A histidine sits among the aliphatic side chains of one helix in FliT, a flagellar protein from Bacillales, offering a binder both a ring to lie against and a hydrogen-bonding partner.

The target sequence: MEQLVKFIQKTNQLASILEAGLPNEGREDYIQSIHDLLGEREQILKSLPDLSNKLDENVKQQLVNLEKNIYGIMLEQQNMIKKDLQVLQLKKKKNNEYAEPYENVSIDGMFLDKKK

The starting 68-residue minibinder: QRRYPRFDLDAAEAAYARLLGPEEGKRYRELLAQYQTLVELIEERRRLIREAFPDASESEVRRALRRR

Predicted structure:
Amino acid sequence: MEQLVKFIQKTNQLASILEAGLPNEGREDYIQSIHDLLGEREQILKSLPDLSNKLDENVKQQLVNLEKNIYGIMLEQQNMIKKDLQVLQLKKKKNNEYAEPYENVSIDGMFLDKKK
Amino acid sequence: QRRYPRFDLDAAEAAYARLLGPEEGKRYRELLAQYQTLVELIEERRRLIREAFPDASESEVRRALRRR
Repeated sequence: MEQLVKFIQKTNQLASILEAGLPNEGREDYIQSIHDLLGEREQILKSLPDLSNKLDENVKQQLVNLEKNIYGIMLEQQNMIKKDLQVLQLKKKKNNEYAEPYENVSIDGMFLDKKK
Repeated sequence: QRRYPRFDLDAAEAAYARLLGPEEGKRYRELLAQYQTLVELIEERRRLIREAFPDASESEVRRALRRR
């Protein structure tokens, strides 16, 4: 039972990280935190007895609801990133179309020079 | 050696099924697959930013992405 409490605590921590959302910077640290929590959950699962017929229904429903929330947030974040990928592919394609005949210094200043 | 080792999905499904039953075991397997997809998408975005905006700052990239 102590290990089950820890499992639920790690699941809540995982949900909290995801609910804070995709960071603008440090997405590698974001993923590392999620990966570590998933790994800790896997280790706790190995220590738990077979509870499939013994788990309190309220606890079971709590875990199911947490997992559904986590799953939904992951899909939302995937969709946000997929939209970025579409824009980036269009920007890459546009740059290639004009790179040879219109290569000049002013292209570098379009998004990079805020002060000048 | 990967930065984020993949989980053994078969083992994870079986372990989760012992906790919540076989249907929830299958759902957990799907959750872990979605996690792997999220990692791949984050890595792909980083790669494309470096290709599309090799000299741009993060703030410049974010501004460009908001305009679509």

All structures and binding outcomes here were predicted, and none was measured. That histidine, target His35, met Tyr35 on the binder's long second helix, while the binder's opening loop and other two helices reached the surrounding surface.

With F7Y/E60I, the binder was expected to bind far less tightly than the starting design. In the opening loop, Phe7 had lain across target His35, Leu38, Gly39 and Glu42, whereas tyrosine reached only Glu42. Binder position 60 stayed clear of the target, so the added hydroxyl was the likelier cause.

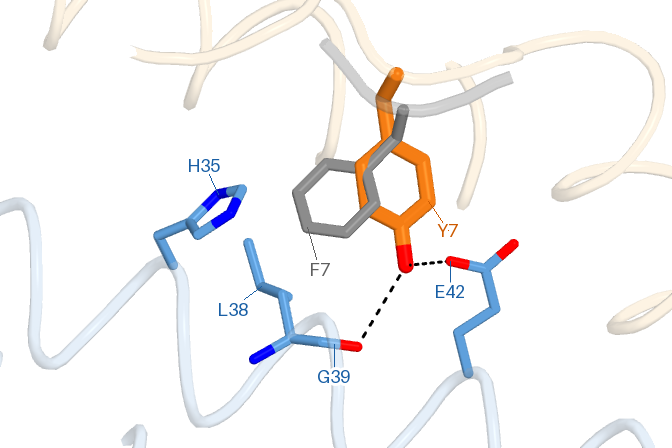
F7Y beside target His35, Leu38, Gly39 and Glu42, with the old side chain gray, the new one orange and target residues blue. Each close-up shows one of several predicted models, with close polar atoms joined by dashes; the text counts only contacts that most of the models share.

With A12E/E51R introduced, predicted affinity fell. Glu51, late in the binder's second helix, had paired with target Lys92. The arginine instead found target Glu42 in a different binding pose, where binder Glu12 grazed Lys92. Redistributing charge may have undermined the original arrangement.

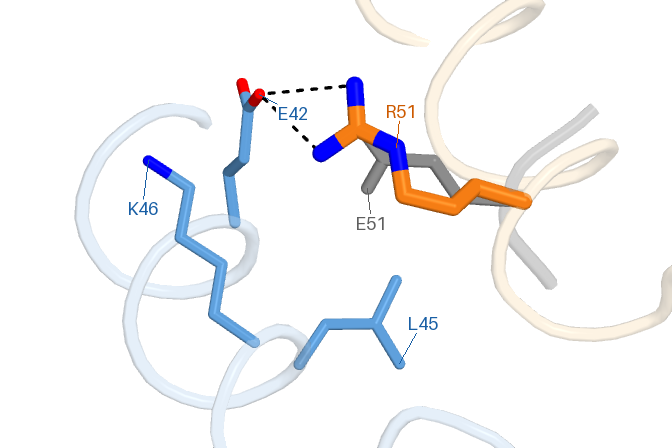
E51R with target Glu42, Leu45 and Lys46, the old binder overlaid on the new pose.

Under R3N/Y35H, the modelled interaction was disfavoured. The binder's new histidine kept the tyrosine's partners, target Ile34, His35, Leu38 and Met74, and Asn3 gained a backbone hydrogen bond to target Gln32. However, the binder shifted, and its Gln34 stopped hydrogen bonding to target Gln78.

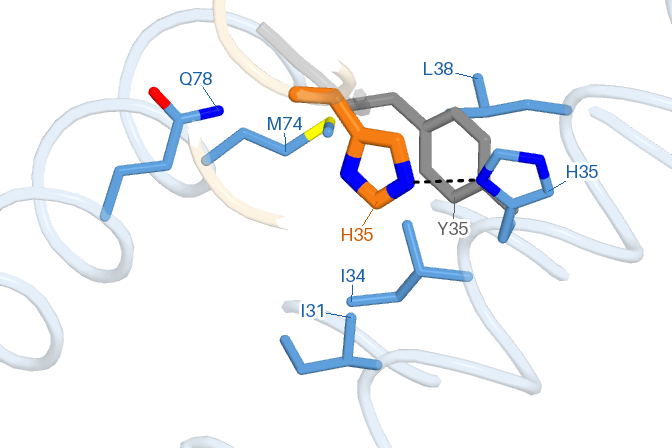
Y35H among target Ile34, His35, Leu38 and Met74.

The L19W/I42W mutant was predicted to hold the target far more weakly. On the first helix, position 19 exchanged target Phe7, Leu45 and Leu51 for Leu4, Leu48 and Leu55. On the second, position 42 lost target Ile81. One or both indoles were probably too bulky for sites that had held aliphatic side chains.

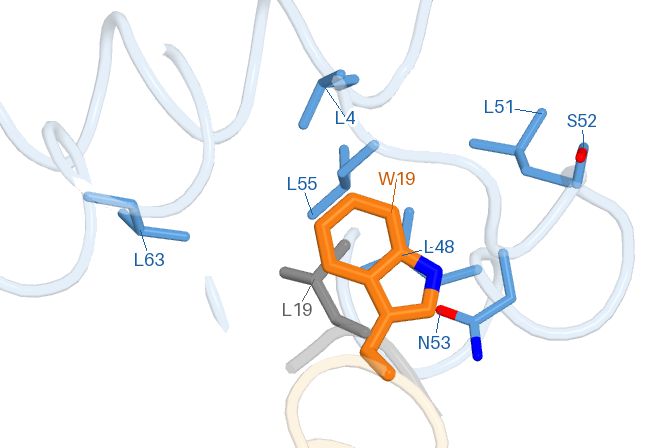
L19W near target Leu4, Leu48, Leu51 and Leu55.

With L31Q/A52E, the binder was expected to bind about as tightly, and the starting design remained the running best. Gln31, on the second helix, lost target Tyr71 but hydrogen bonded to target Arg41 and Glu67. Binder Glu52 took over from Glu51 in pairing with target Lys92. These exchanges may simply have balanced.

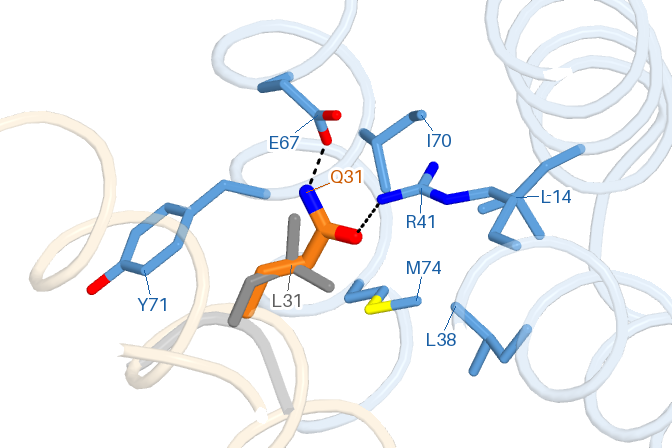
L31Q among target Arg41, Glu67, Ile70, Tyr71 and Met74.

With L32V/A52Q introduced, predicted affinity rose, and this mutant became the running best. Ala52, at the end of the second helix, had only skimmed the target. Glutamine lay against target Leu88 and Lys92 and hydrogen bonded to the Leu88 backbone. Val32 withdrew from target Leu38, while binder Asp8 engaged target Glu42 and Lys46. The glutamine's reach, the resettled loop or both could account for the gain.

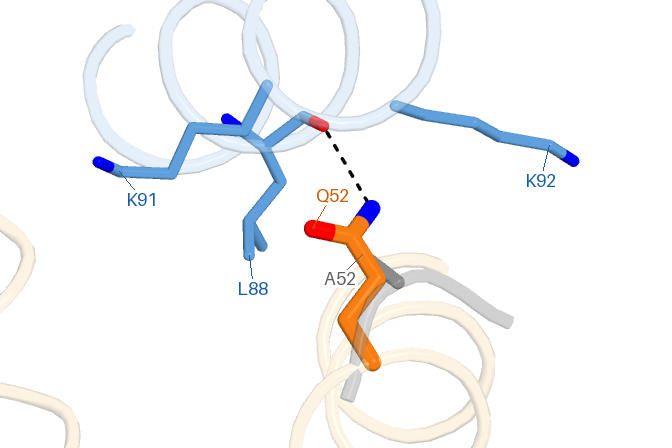
A52Q beside target Leu88, Lys91 and Lys92.

Under E24L/L38Y, made on that new background, the computed interaction was strongly disfavoured. Binder Leu38 had rested on target Gln77 and Gln78, but tyrosine sat toward Ile81, Asp84 and Leu88 in a shifted pose. Position 24 lost target Val64, and binder Tyr35 parted from target His35. The larger ring may have pushed the helix out of register.

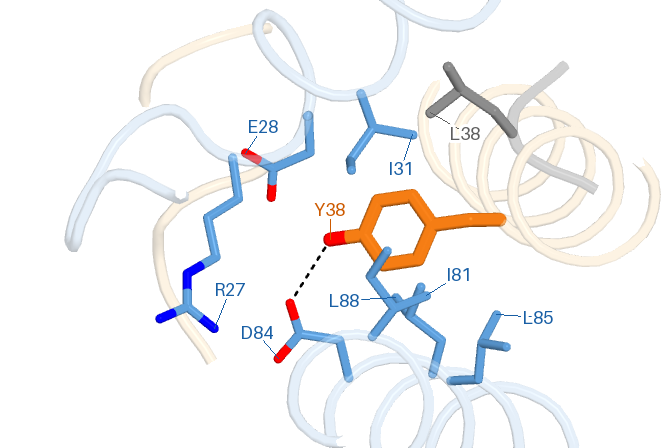
L38Y with target Ile31, Ile81, Asp84, Leu85 and Leu88, the old binder overlaid on the new pose.

The R2Y/Y28K mutant was predicted to hold the target much more weakly. Early in the second helix, Tyr28 had covered target Leu45, and lysine replaced that packing with a salt bridge to target Glu42. Binder Asp8 lost its links to Glu42 and Lys46, perhaps through competition with the lysine, while Tyr2 found no lasting partner.

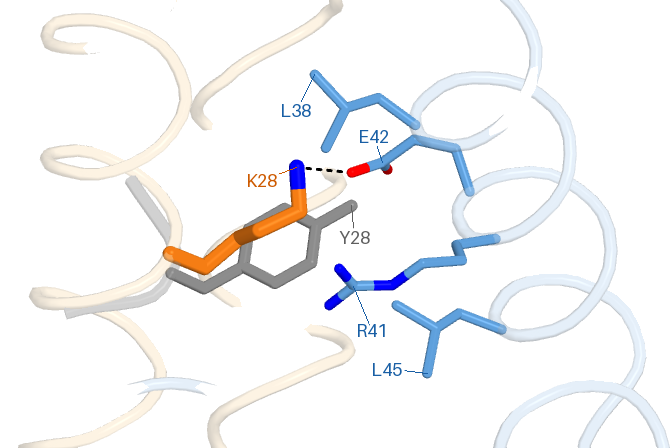
Y28K near target Leu38, Arg41, Glu42 and Leu45.

With R27A/Y35H, the binder was expected to bind less tightly. Alanine removed a positive charge from beside target Lys68, but the histidine missed target Ile31, which the tyrosine touched in this background. The pose moved, as it had in the earlier Y35H mutant, suggesting that the smaller ring seated the helix less securely.

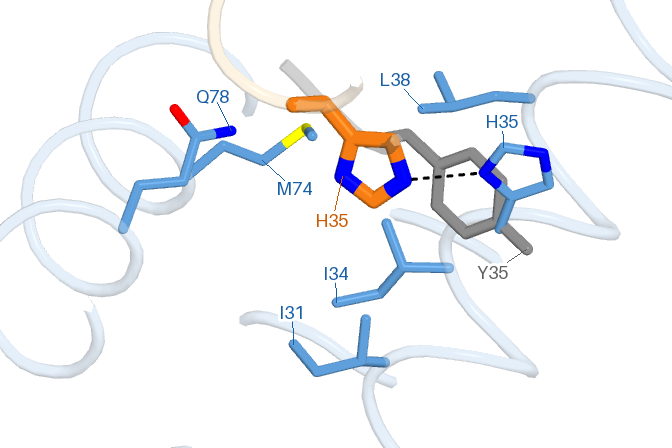
Y35H with target Ile31, Ile34, His35, Leu38 and Met74.

With Y4F/R62L introduced, modelled affinity rose, and both changes joined the running best. Binder Tyr4 had only brushed target His35. Phenylalanine settled onto target Asp36, Gly39 and Glu40, with a backbone hydrogen bond to His35. Glycine leaves a flat spot on a helix, which plausibly suited the ring. Leu62 on the third helix kept the arginine's contact with target Asn24, and its contribution could not be separated.

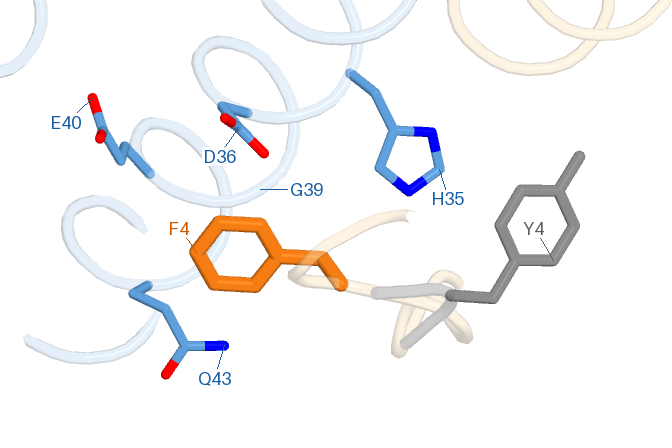
Y4F with target His35, Asp36, Gly39 and Glu40, the old binder overlaid on the new pose.

Under L19E/R68N, the predicted interaction was heavily disfavoured. Binder Leu19 had nestled against target Leu51 and Leu55, but glutamate made no lasting contact and the binder shifted. Since the terminal position 68 was free either way, the likely cause was a charge placed at a hydrophobic patch.

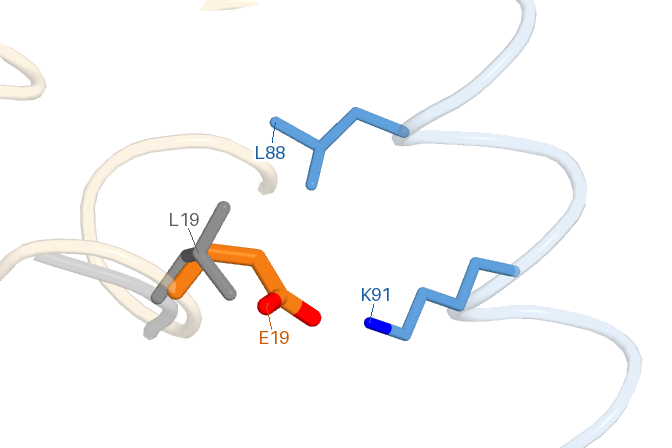
L19E with target Leu88 and Lys91, the old binder overlaid on the new pose.

The L41M/L65D mutant was computed to hold the target more weakly. Met41 preserved the second helix's contacts with target Gln78, Ile81 and Lys82. On the third helix, Asp65 gave up the leucine's packing against target Asp84 and Val87, possibly because the two aspartates repelled each other.

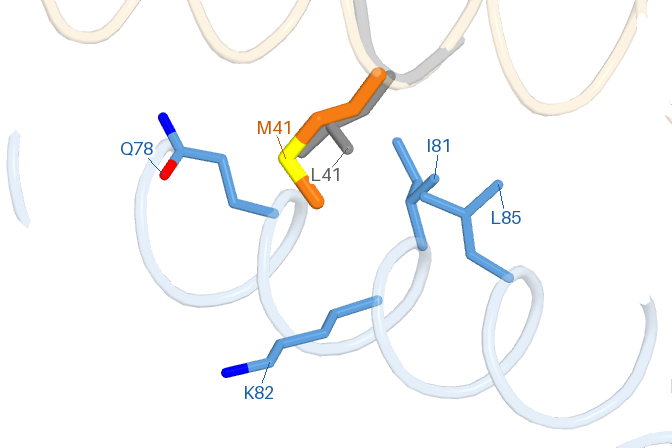
L41M against target Gln78, Ile81, Lys82 and Leu85.

With F7V/Y35F, the binder was expected to bind less tightly. Val7 touched only target Glu42, leaving the rest of the phenylalanine's footprint. Phe35 retained the tyrosine's packing but had no hydroxyl to offer target His35. Either loss could have mattered.

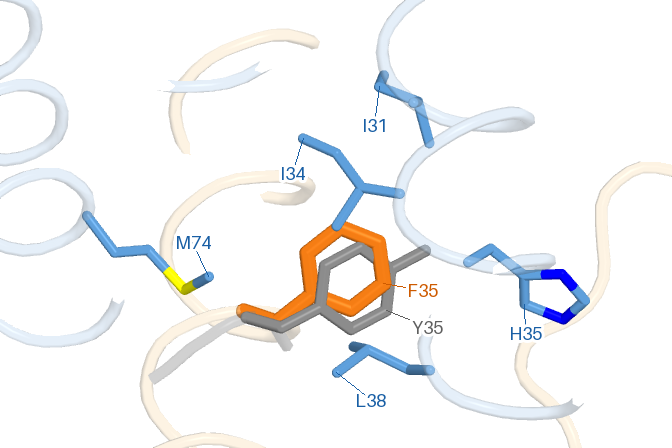
Y35F among target Ile34, His35, Leu38 and Met74.

With L9H/R67K introduced, predicted affinity fell. Position 9 on the first helix only grazed target Glu42 before and after, and position 67 in the tail stayed unengaged. The contacts did not explain this result.

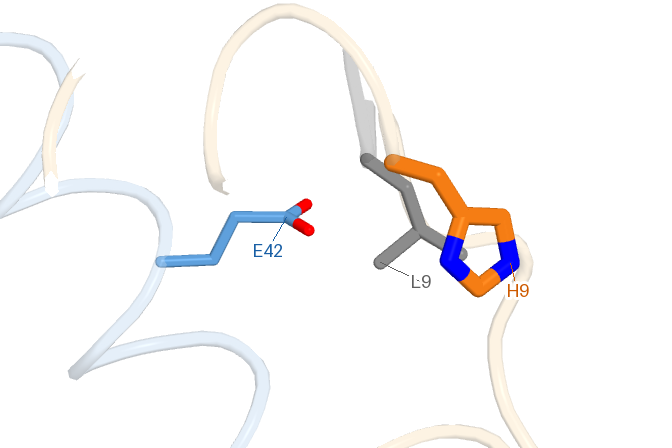
L9H beside target Glu42.

Under D8E/Y35E, the modelled interaction was sharply disfavoured. Binder Glu35 still hydrogen bonded to target His35, but it lost Ile34 and put a carboxylate against Leu38 and Met74, probably a costly place for a charge. In the opening loop, Glu8 let go of target Glu42 and Lys46.

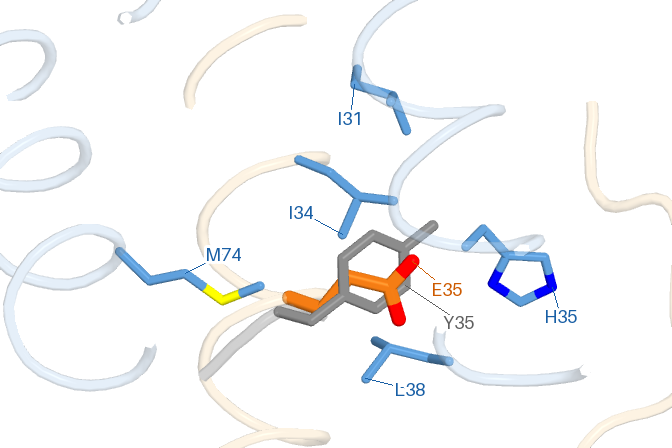
Y35E among target Ile34, His35, Leu38 and Met74.

The D8E/E51W mutant was predicted to hold the target about equally tightly and was not carried forward. Here binder Glu8 kept both the backbone hydrogen bond to target Glu42 and the salt bridge to Lys46. Trp51 surrendered the pairing with target Lys92 at no evident net cost. This tolerance of D8E pointed to Y35E as the main liability in the previous mutant.

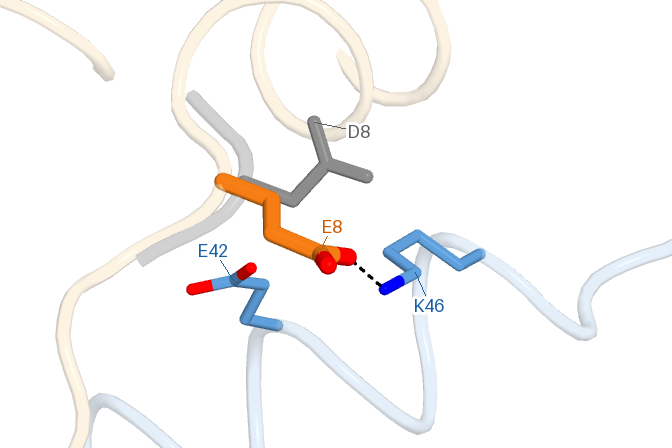
D8E beside target Glu42 and Lys46.

With D8T/R68Y, the binder was expected to bind less tightly. Thr8 hydrogen bonded to target Glu42 but, being neutral, could not form the salt bridge to Lys46. Binder Tyr68 remained off the target, making the missing charge the more plausible cause.

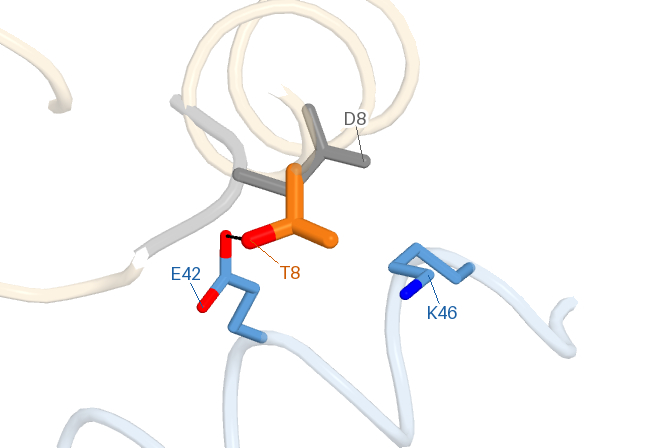
D8T beside target Glu42 and Lys46.

The best design overall carried Y4F/L32V/A52Q/R62L, and its interface was predicted with confidence.

Its sequence: QRRFPRFDLDAAEAAYARLLGPEEGKRYRELVAQYQTLVELIEERRRLIREQFPDASESEVLRALRRR

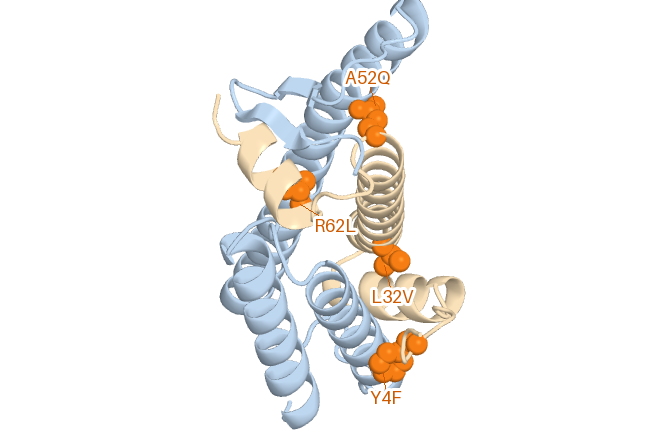
The final complex, with the target pale blue, the binder pale orange and side chains that differ from the start as orange spheres.

Taken together, the predictions favoured a long binder helix laying Leu31, Tyr35, Leu38, Leu41 and Ile42 along FliT, although paired changes leave each single-position preference an inference. At position 35, tyrosine combined broad packing with a hydrogen bond to target His35, and mutants carrying histidine, phenylalanine or glutamate all fared worse. Around that core, the models preferred phenylalanines at binder positions 4 and 7 near target Gly39, an acid at 8 facing target Lys46, leucine at 19 against the target's leucines, tyrosine at 28 over target Leu45, and glutamine at 52 reaching the backbone of target Leu88.

They argued against bulky aromatics at binder positions 19, 38 and 42, a hydroxyl or a short side chain at 7, and charges in place of the packing residues at 19, 28, 35 and 65.